# A helical minibinder against a Rhodospirillales toxin

The binder covers a patch of the toxin where a helix, a loop and a stretch of β-sheet meet. The helix brings charged side chains, while the loop and sheet offer exposed backbone alongside leucine and methionine.

Target toxin: MCKRLRVSAPAKADLAHIGDHTRRVWGAAQKHKYLGLIKDKFNALRRMPGLGASRNDIAAGLRALMAERHIIFYRETQTELEIVRVLHGNMDVEALREGVLSVEL

Starting binder, 75 residues: MFEKILKELERLIKEAEKMVRAGDRLSSEYSKLVDKIAKLIDAFEEEMKKGKVSKKEQREFQRLMDKLKKIFSKQ

This is the structural model for those sequences.
């Protein structure tokens, strides 16, 4: 039972930034490889939404799963698996909260 | 042929259960474990669609998927 994958507008921007940075530093082949690894994690989450750790401390229903050097923030709704943000793993907690909460609106 | 894949999948699921119980789901180690589990599941399901998997093997795979659901339903 797989729900539809929805990538939020902020998460799409996050992925674009990751892709641009990776391409500049490591080239197009590494960009495609790295984004592919993240997309594989999205598919794993569609199949098993419970894989990630609860982050109810940030927002109700929010979960997080590490993908390479980034953290996927996501939630499961009735009909979708929503990718909320994809943020670098070394960001501090307050920046993460602000980034995640801004997606709600 | 698929017995080895199913045994490896069961081993990885048990390891994931230990990490879930320890609250260790934000580590690189857990993330890599998730990747291995997902790859084995995808590979097995592809072979099931091709009709290459016995009924006995399908039942064992279903048991492992039920176990996965149970592990994650607790948190």
């Amino acid at each position: 039972m797989c729900k539809r994958l929805r990538v939020s507008a902020p998460a799409k921007a996050d992925l674009a930034h990751i892709g641009d940075h990776t391409r500049r530093v490591w080239g197009a082949a590494q960009k495609h490889k790295y984004l592919g690894l993240i997309k594989d994690k999205f598919n794993a989450l569609r199949r098993m939404p419970g894989l990630g750790a609860s982050r109810n401390d940030i927002a109700a229903g929010l979960r997080a799963l590490m993908a390479e050097r980034h953290i996927i923030f996501y939630r499961e709704t009735q009909t979708e698996l929503e990718i909320v943000r994809v943020l670098h793993g070394n960001m501090d907690v307050e920046a993460l909260r602000e980034g995640v909460l801004s997606v709600e609106l | 042929m698929f017995e080895k894949i199913l045994k490896e999948l069961e081993r990885l699921i048990k390891e994931a259960e230990k990490m879930v119980r320890a609250g260790d789901r934000l580590s690189s180690e857990y993330s890599k474990l998730v990747d291995k589990i997902a790859k084995l599941i995808d590979a097995f399901e592809e072979e099931m669609k091709k009709g290459k998997v016995s009924k006995k093997e399908q039942r064992e795979f279903q048991r492992l998927m039920d176990k996965l659901k149970k592990i994650f339903s607790k948190q």

All structures and outcomes here come from computation, and none from experiment. Each variant is built on and compared with the parent, the best design up to that point.

## The binder's loop and the start of helix 2

The first change, p.Leu26Ile, is in the loop before helix 2, where the leucine rests on target Ala64. Due to this change, the predicted interaction is undermined, and we keep the parent. Isoleucine loses that contact and only grazes target Met66. It branches closer to the backbone than leucine, which probably suits the reach to the strand less well.

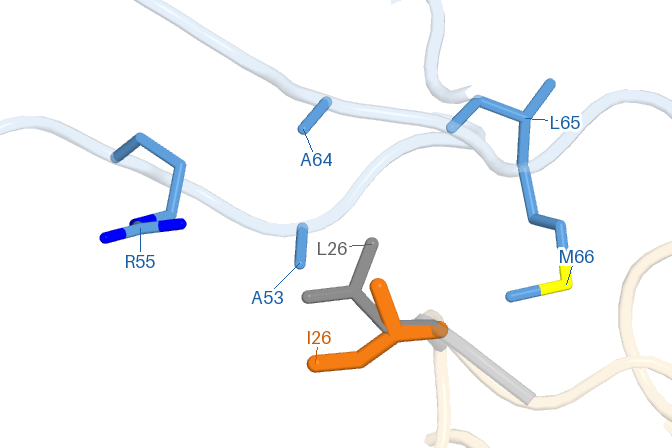
Binder p.Leu26Ile near target Ala64, Leu65 and Met66, with the old side chain gray, the new one orange and target residues blue. These views use one predicted model apiece and draw its polar contacts as dashes; the text goes by what most predictions agree on, which may be fewer bonds.

In p.Ser28Asp/p.Asp35Asn, both changes fall in helix 2. Ser28 brushes target Met66, while Asp35 forms a salt bridge with target Lys41 and lies near target Glu68. Predicted affinity is greatly reduced, and the pair is dropped. The model cannot place this binder with confidence. Removing the salt bridge or adding an acid at 28 could be responsible, but we cannot separate them.

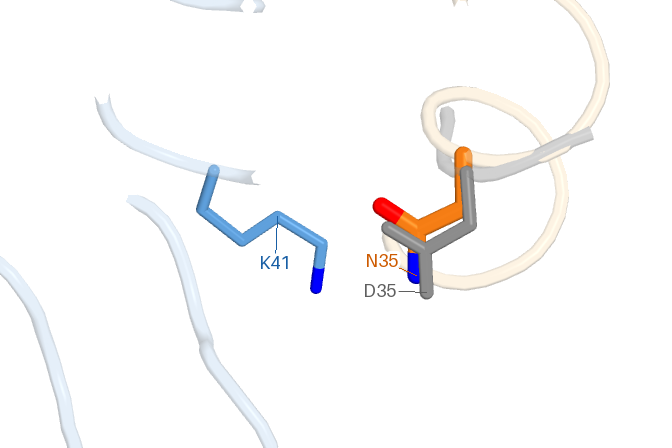
Binder p.Asp35Asn beside target Lys41.

Next comes p.Ser31Phe. This helix 2 serine hydrogen-bonds to target Lys41 and to the backbone of target Met66, against which it also packs. Modelled binding deteriorates sharply, so the serine stays. No reliable pose emerges; presumably the ring is too large for the space, and it has no hydroxyl to maintain the hydrogen bonds.

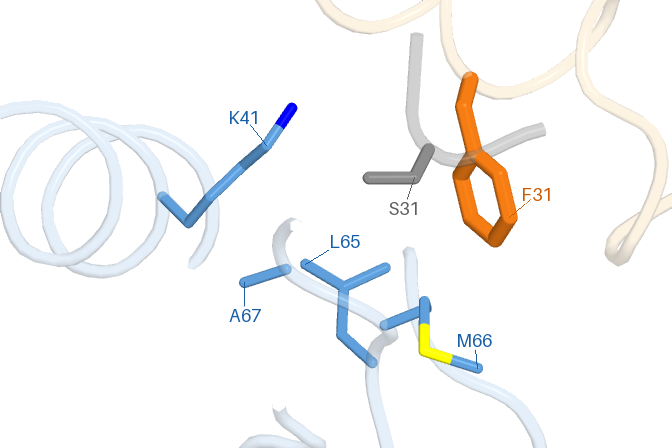
Binder p.Ser31Phe among target Lys41, Leu65, Met66 and Ala67.

## Helix 2 beside target Arg47

Further along the helix, p.Asp42Phe replaces an aspartate that forms a salt bridge with target Arg47. Here predicted binding improves, and the variant becomes the parent. The phenylalanine lies against target Asn43 and Arg47, and binder Ile37 gains contact with target Met48. An arginine's flat guanidinium and aliphatic stem make a good surface for a ring, and this packing may be worth more than an exposed ion pair.

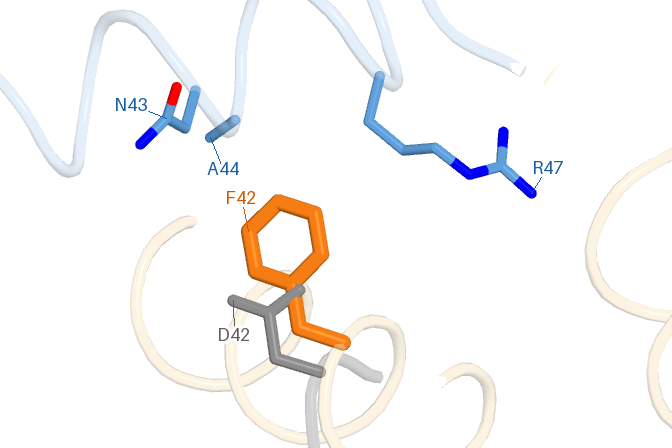
Binder p.Asp42Phe with target Asn43, Ala44 and Arg47.

Next door, p.Ile41Met alters a residue that packs against both Arg47 and Met48 of the target. Computed binding is diminished, and we retain isoleucine. Methionine keeps the arginine contact, but neither it nor binder Ile37 now packs on target Met48. The stiffer, branched isoleucine probably holds this hydrophobic cluster together better.

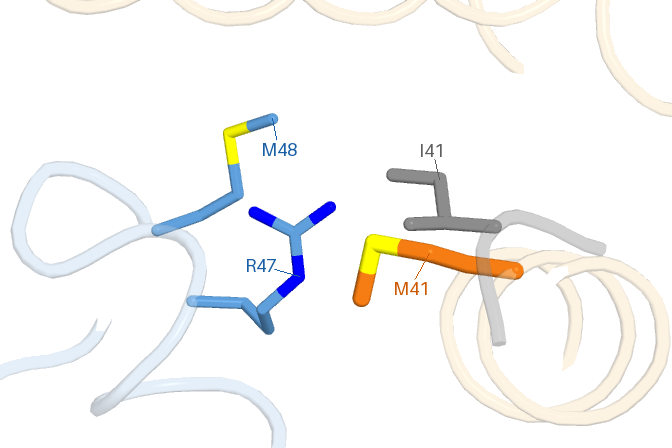
Binder p.Ile41Met beside target Arg47 and Met48.

## The target's exposed backbone and helix face

Back in the binder's loop, p.Arg25Asn replaces an arginine that hydrogen-bonds to the backbone of target Gly50, Leu51 and Gly52 and packs on Gly52 and Ala53, despite the like charge of target Arg63 nearby. The predicted result is a loss, and the parent stands. Asparagine keeps only the Ala53 contact, apparently being too short to reach the backbone. Binder Leu26 picks up target Leu65, but Ile41 loses target Arg47 and Phe42 loses target Asn43.

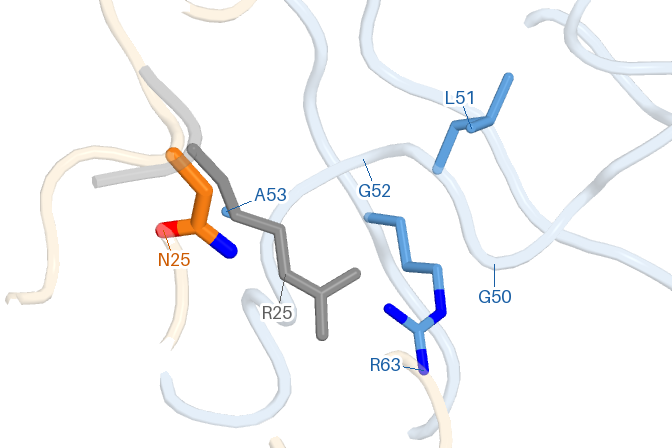
Binder p.Arg25Asn with target Gly50, Leu51, Gly52, Ala53 and Arg63.

With p.Ser31Asp we return to the serine bonded to target Lys41 and the Met66 backbone. The modelled interaction is severely undermined, and the change is discarded. Aspartate makes a salt bridge with target Lys41 and a hydrogen bond to the target Glu68 backbone, but gives up the serine's bonds and sits near the Glu68 carboxylate. Repulsion and the cost of stripping water from a charge probably outweigh the new pairing.

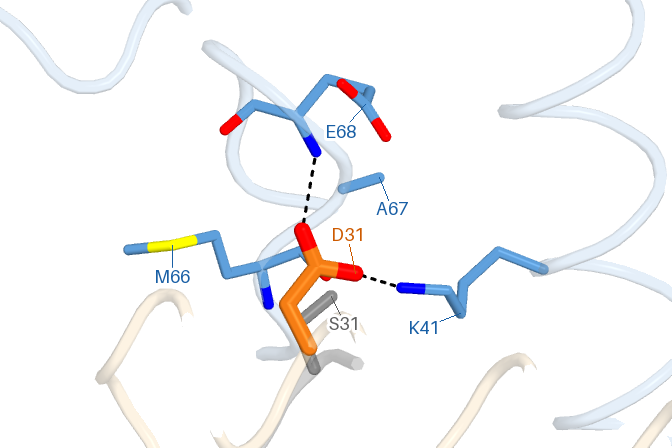
Binder p.Ser31Asp among target Lys41, Met66, Ala67 and Glu68.

The change p.Ala38Val enlarges a helix 2 residue in marginal contact with target Ala44 and Met48. Predicted affinity is much reduced, so alanine remains. Valine does pack on target Ala44, but binder Ile37 loses target Met48 and Ile41 loses target Arg47. The extra bulk seems to prop the two helices apart.

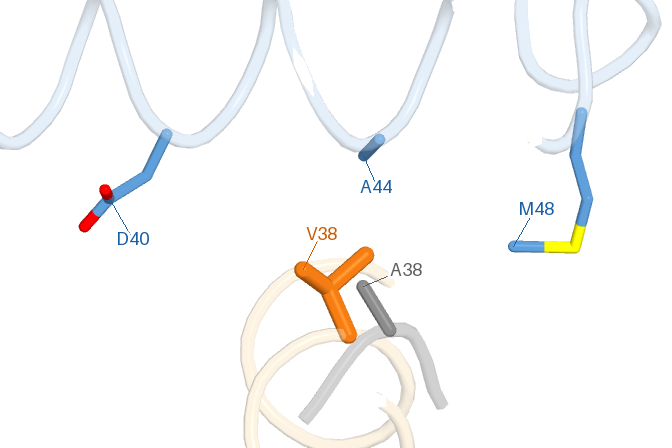
Binder p.Ala38Val facing target Asp40, Ala44 and Met48.

The variant p.Arg25Asn/p.Leu26Tyr changes both the arginine that grips the target's loop backbone and the leucine resting on target Ala53 and Ala64. Computed binding deteriorates greatly, and neither change is kept. The pose is too uncertain to read. Since Asn25 alone costs less, tyrosine probably adds a penalty, at least in this combination.

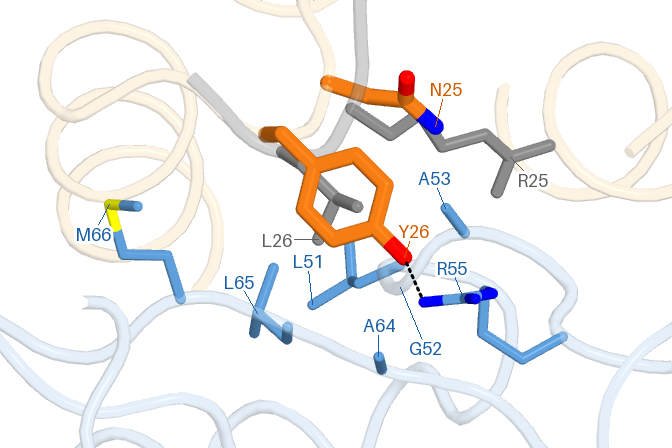
Binder p.Arg25Asn/p.Leu26Tyr near target Leu51, Gly52, Ala53, Ala64 and Leu65.

## Along the target's strand and Lys41

At the end of the binder's loop, p.Ser27Thr adds a methyl group to a residue that just skims target Met66. Binding is predicted to improve, making this the new parent. Threonine touches that methionine just as lightly, though binder Leu26 now reaches target Leu65. The branched side chain may settle the loop, but its own contacts do not explain the gain.

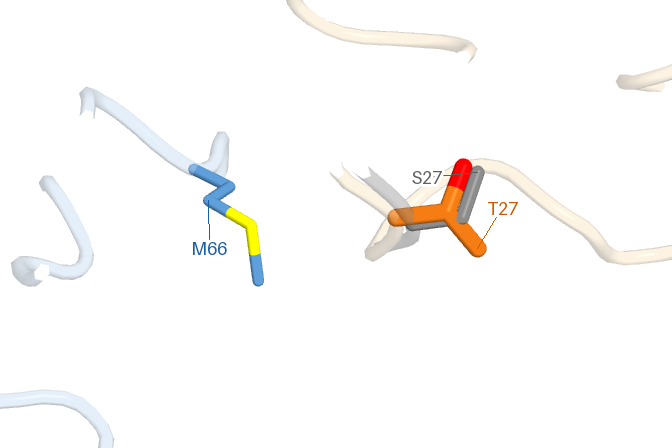
Binder p.Ser27Thr beside target Met66.

In helix 2, p.Val34Tyr replaces a valine nestled against target Lys41, Leu51 and Leu65. Modelled binding is strongly diminished, and we keep valine. Tyrosine touches target Ala44, Leu45, Met48, Leu51 and Leu65 and hydrogen-bonds to the Met48 backbone, while binder Asp35 packs on target Lys41. However, binder Ile41 and Glu45 lose their packing on target Arg47, and Phe42 loses target Asn43. The ring probably makes room for itself by displacing the rest of the helix.

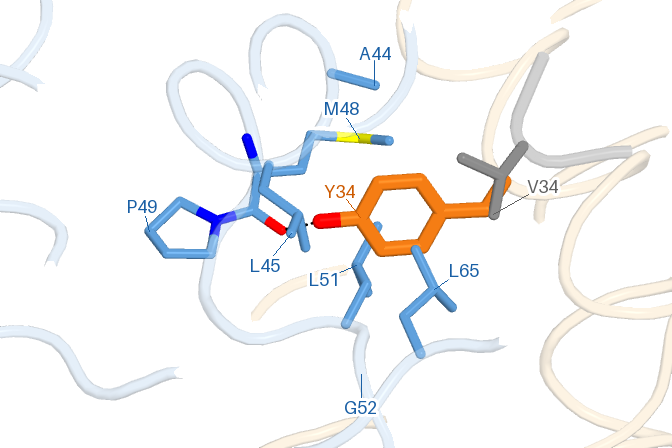
Binder p.Val34Tyr among target Ala44, Leu45, Met48, Leu51 and Leu65.

The pair p.Leu26Met/p.Asp35Thr changes the leucine lying on target Ala53, Ala64 and Leu65 and the aspartate paired with target Lys41. The prediction is a gain, and both changes enter the parent. Methionine keeps the alanines and trades target Leu65 for Ile71. Threonine hydrogen-bonds to target Lys41 and packs on Asp40.

Binder Lys39 also gains packing and a salt bridge with target Asp40, and Ser31 reaches target Leu65. In exchange, packing is lost between binder Arg25 and target Gly52, Ile41 and target Met48, and Glu45 and target Arg47. A longer reach at 26 and one less acid near target Asp40 could each help, but the credit belongs to the pair.

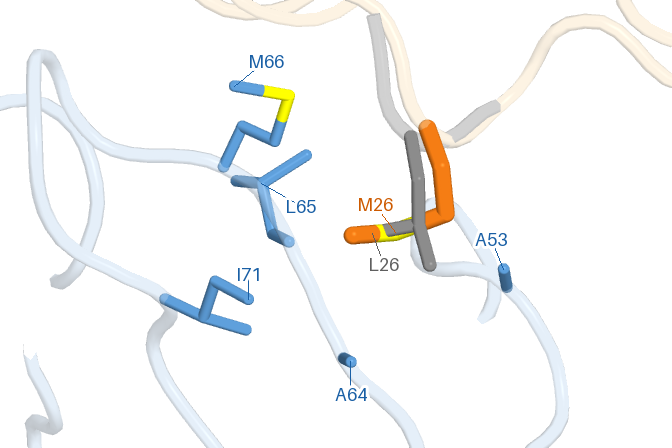
Binder p.Leu26Met with target Ala53, Ala64, Leu65, Met66 and Ile71.

## The inward face and edges of helix 2

In p.Ser31Leu/p.Ile41Trp, the serine being replaced bonds to target Lys41 and Met66 and packs on Leu65 and Met66, while the isoleucine rests on target Arg47. The predicted interaction is badly undermined, and the parent is retained. There is no trustworthy pose. Both side chains grow, and the other substitutions at these positions also lose, so either could be responsible.

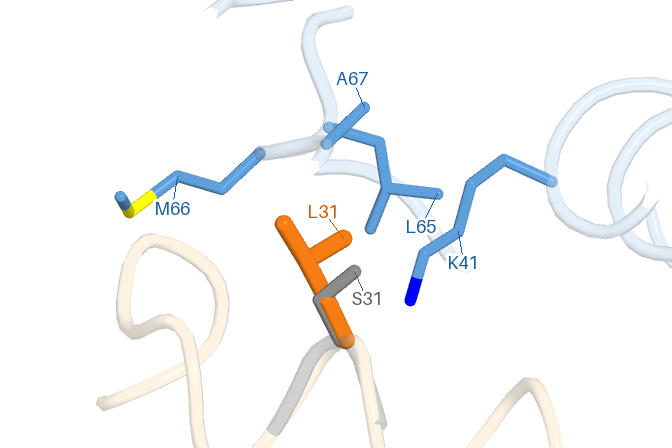
Binder p.Ser31Leu, laid onto the parent's pose, with target Lys41, Leu65, Met66 and Ala67.

The variant p.Val34Arg/p.Ile37Leu alters the residues that pack on target Leu51 and Met48, respectively. Expected affinity is sharply reduced, and both changes are dropped. The model finds no convincing placement. Forcing a long, charged arginine onto a hydrophobic patch is the likelier cause, although Leu37 is never tested alone.

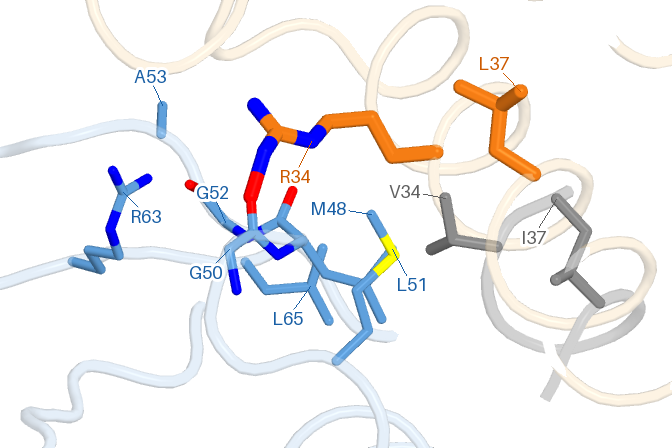
Binder p.Val34Arg/p.Ile37Leu near target Met48, Gly50, Leu51 and Leu65.

In p.Ser28Gln/p.Gln75Asn, Ser28 starts in glancing contact with target Met66, and the C-terminal Gln75 hydrogen-bonds to target Arg63. Predicted binding remains comparable, so the parent stays. Gln28 packs on target Met66 and Glu68 and bonds to the Glu68 backbone, Asn75 holds target Arg63 through its own backbone, and binder Met26 gains target Met66. These peripheral contacts may be worth little, or the two changes may cancel.

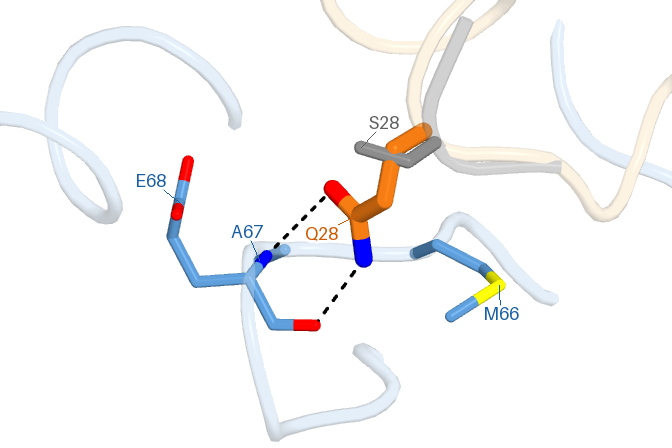
Binder p.Ser28Gln beside target Met66, Ala67 and Glu68.

With p.Thr35Ile, we replace the threonine that packs on target Asp40 and hydrogen-bonds to Lys41. Modelled binding worsens considerably, and threonine is kept. Isoleucine touches both target residues but cannot make the hydrogen bond. Binder Lys39 loses its packing and salt bridge with target Asp40, and Ser31 loses target Leu65. A larger, nonpolar group seems poorly suited to this charged spot.

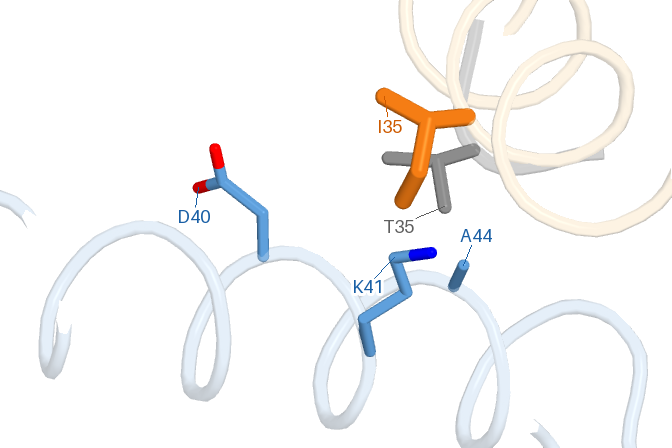
Binder p.Thr35Ile with target Asp40, Lys41 and Ala44.

## The assembled interface

The best design carries p.Leu26Met/p.Ser27Thr/p.Asp35Thr/p.Asp42Phe. It is predicted to bind far better than the starting binder, with a confidently modelled interface.

Final binder: MFEKILKELERLIKEAEKMVRAGDRMTSEYSKLVTKIAKLIFAFEEEMKKGKVSKKEQREFQRLMDKLKKIFSKQ

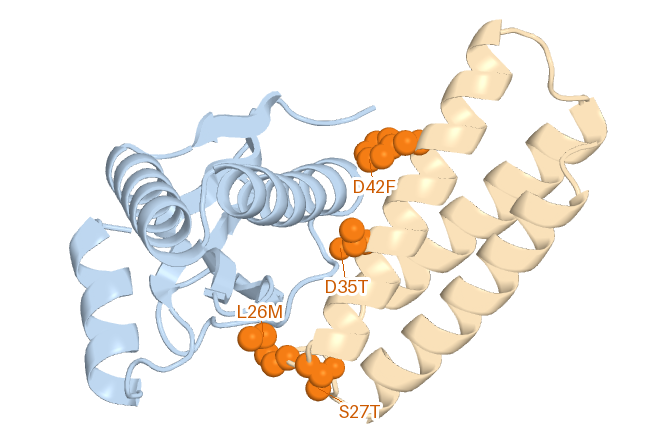
The final complex, with the target pale blue, the binder pale orange and the side chains that differ from the start as orange spheres.

## What this target wants

Along the target's loop and strand, the predictions favor a long hydrogen-bond donor, Arg25, for the backbone of Gly50 to Gly52, and a small hydroxyl residue, Ser31, between target Lys41 and Met66. They prefer threonine to serine at binder position 27. Met26 and Thr35 are favored as a pair, giving a flexible hydrophobic chain on the strand and a small, neutral polar group at target Lys41, with binder Lys39 bridging to target Asp40.

Around target Met48 and Leu51, the predictions favor compact hydrophobic residues on helix 2: Val34, Ile37, Ala38 and Ile41. Binder Tyr30, Leu68 and Phe72 also cover this patch, though none is varied here. At target Arg47, they favor an aromatic ring at binder position 42, with Glu45 supplying the salt bridge.

The changes to avoid are extra bulk at binder positions 31, 34 and 38, an acid at 31, a short side chain at 25, isoleucine at 26 or 35, and methionine at 41. On this surface, new local contacts are not predicted to pay when they come at the expense of the fit along the rest of helix 2.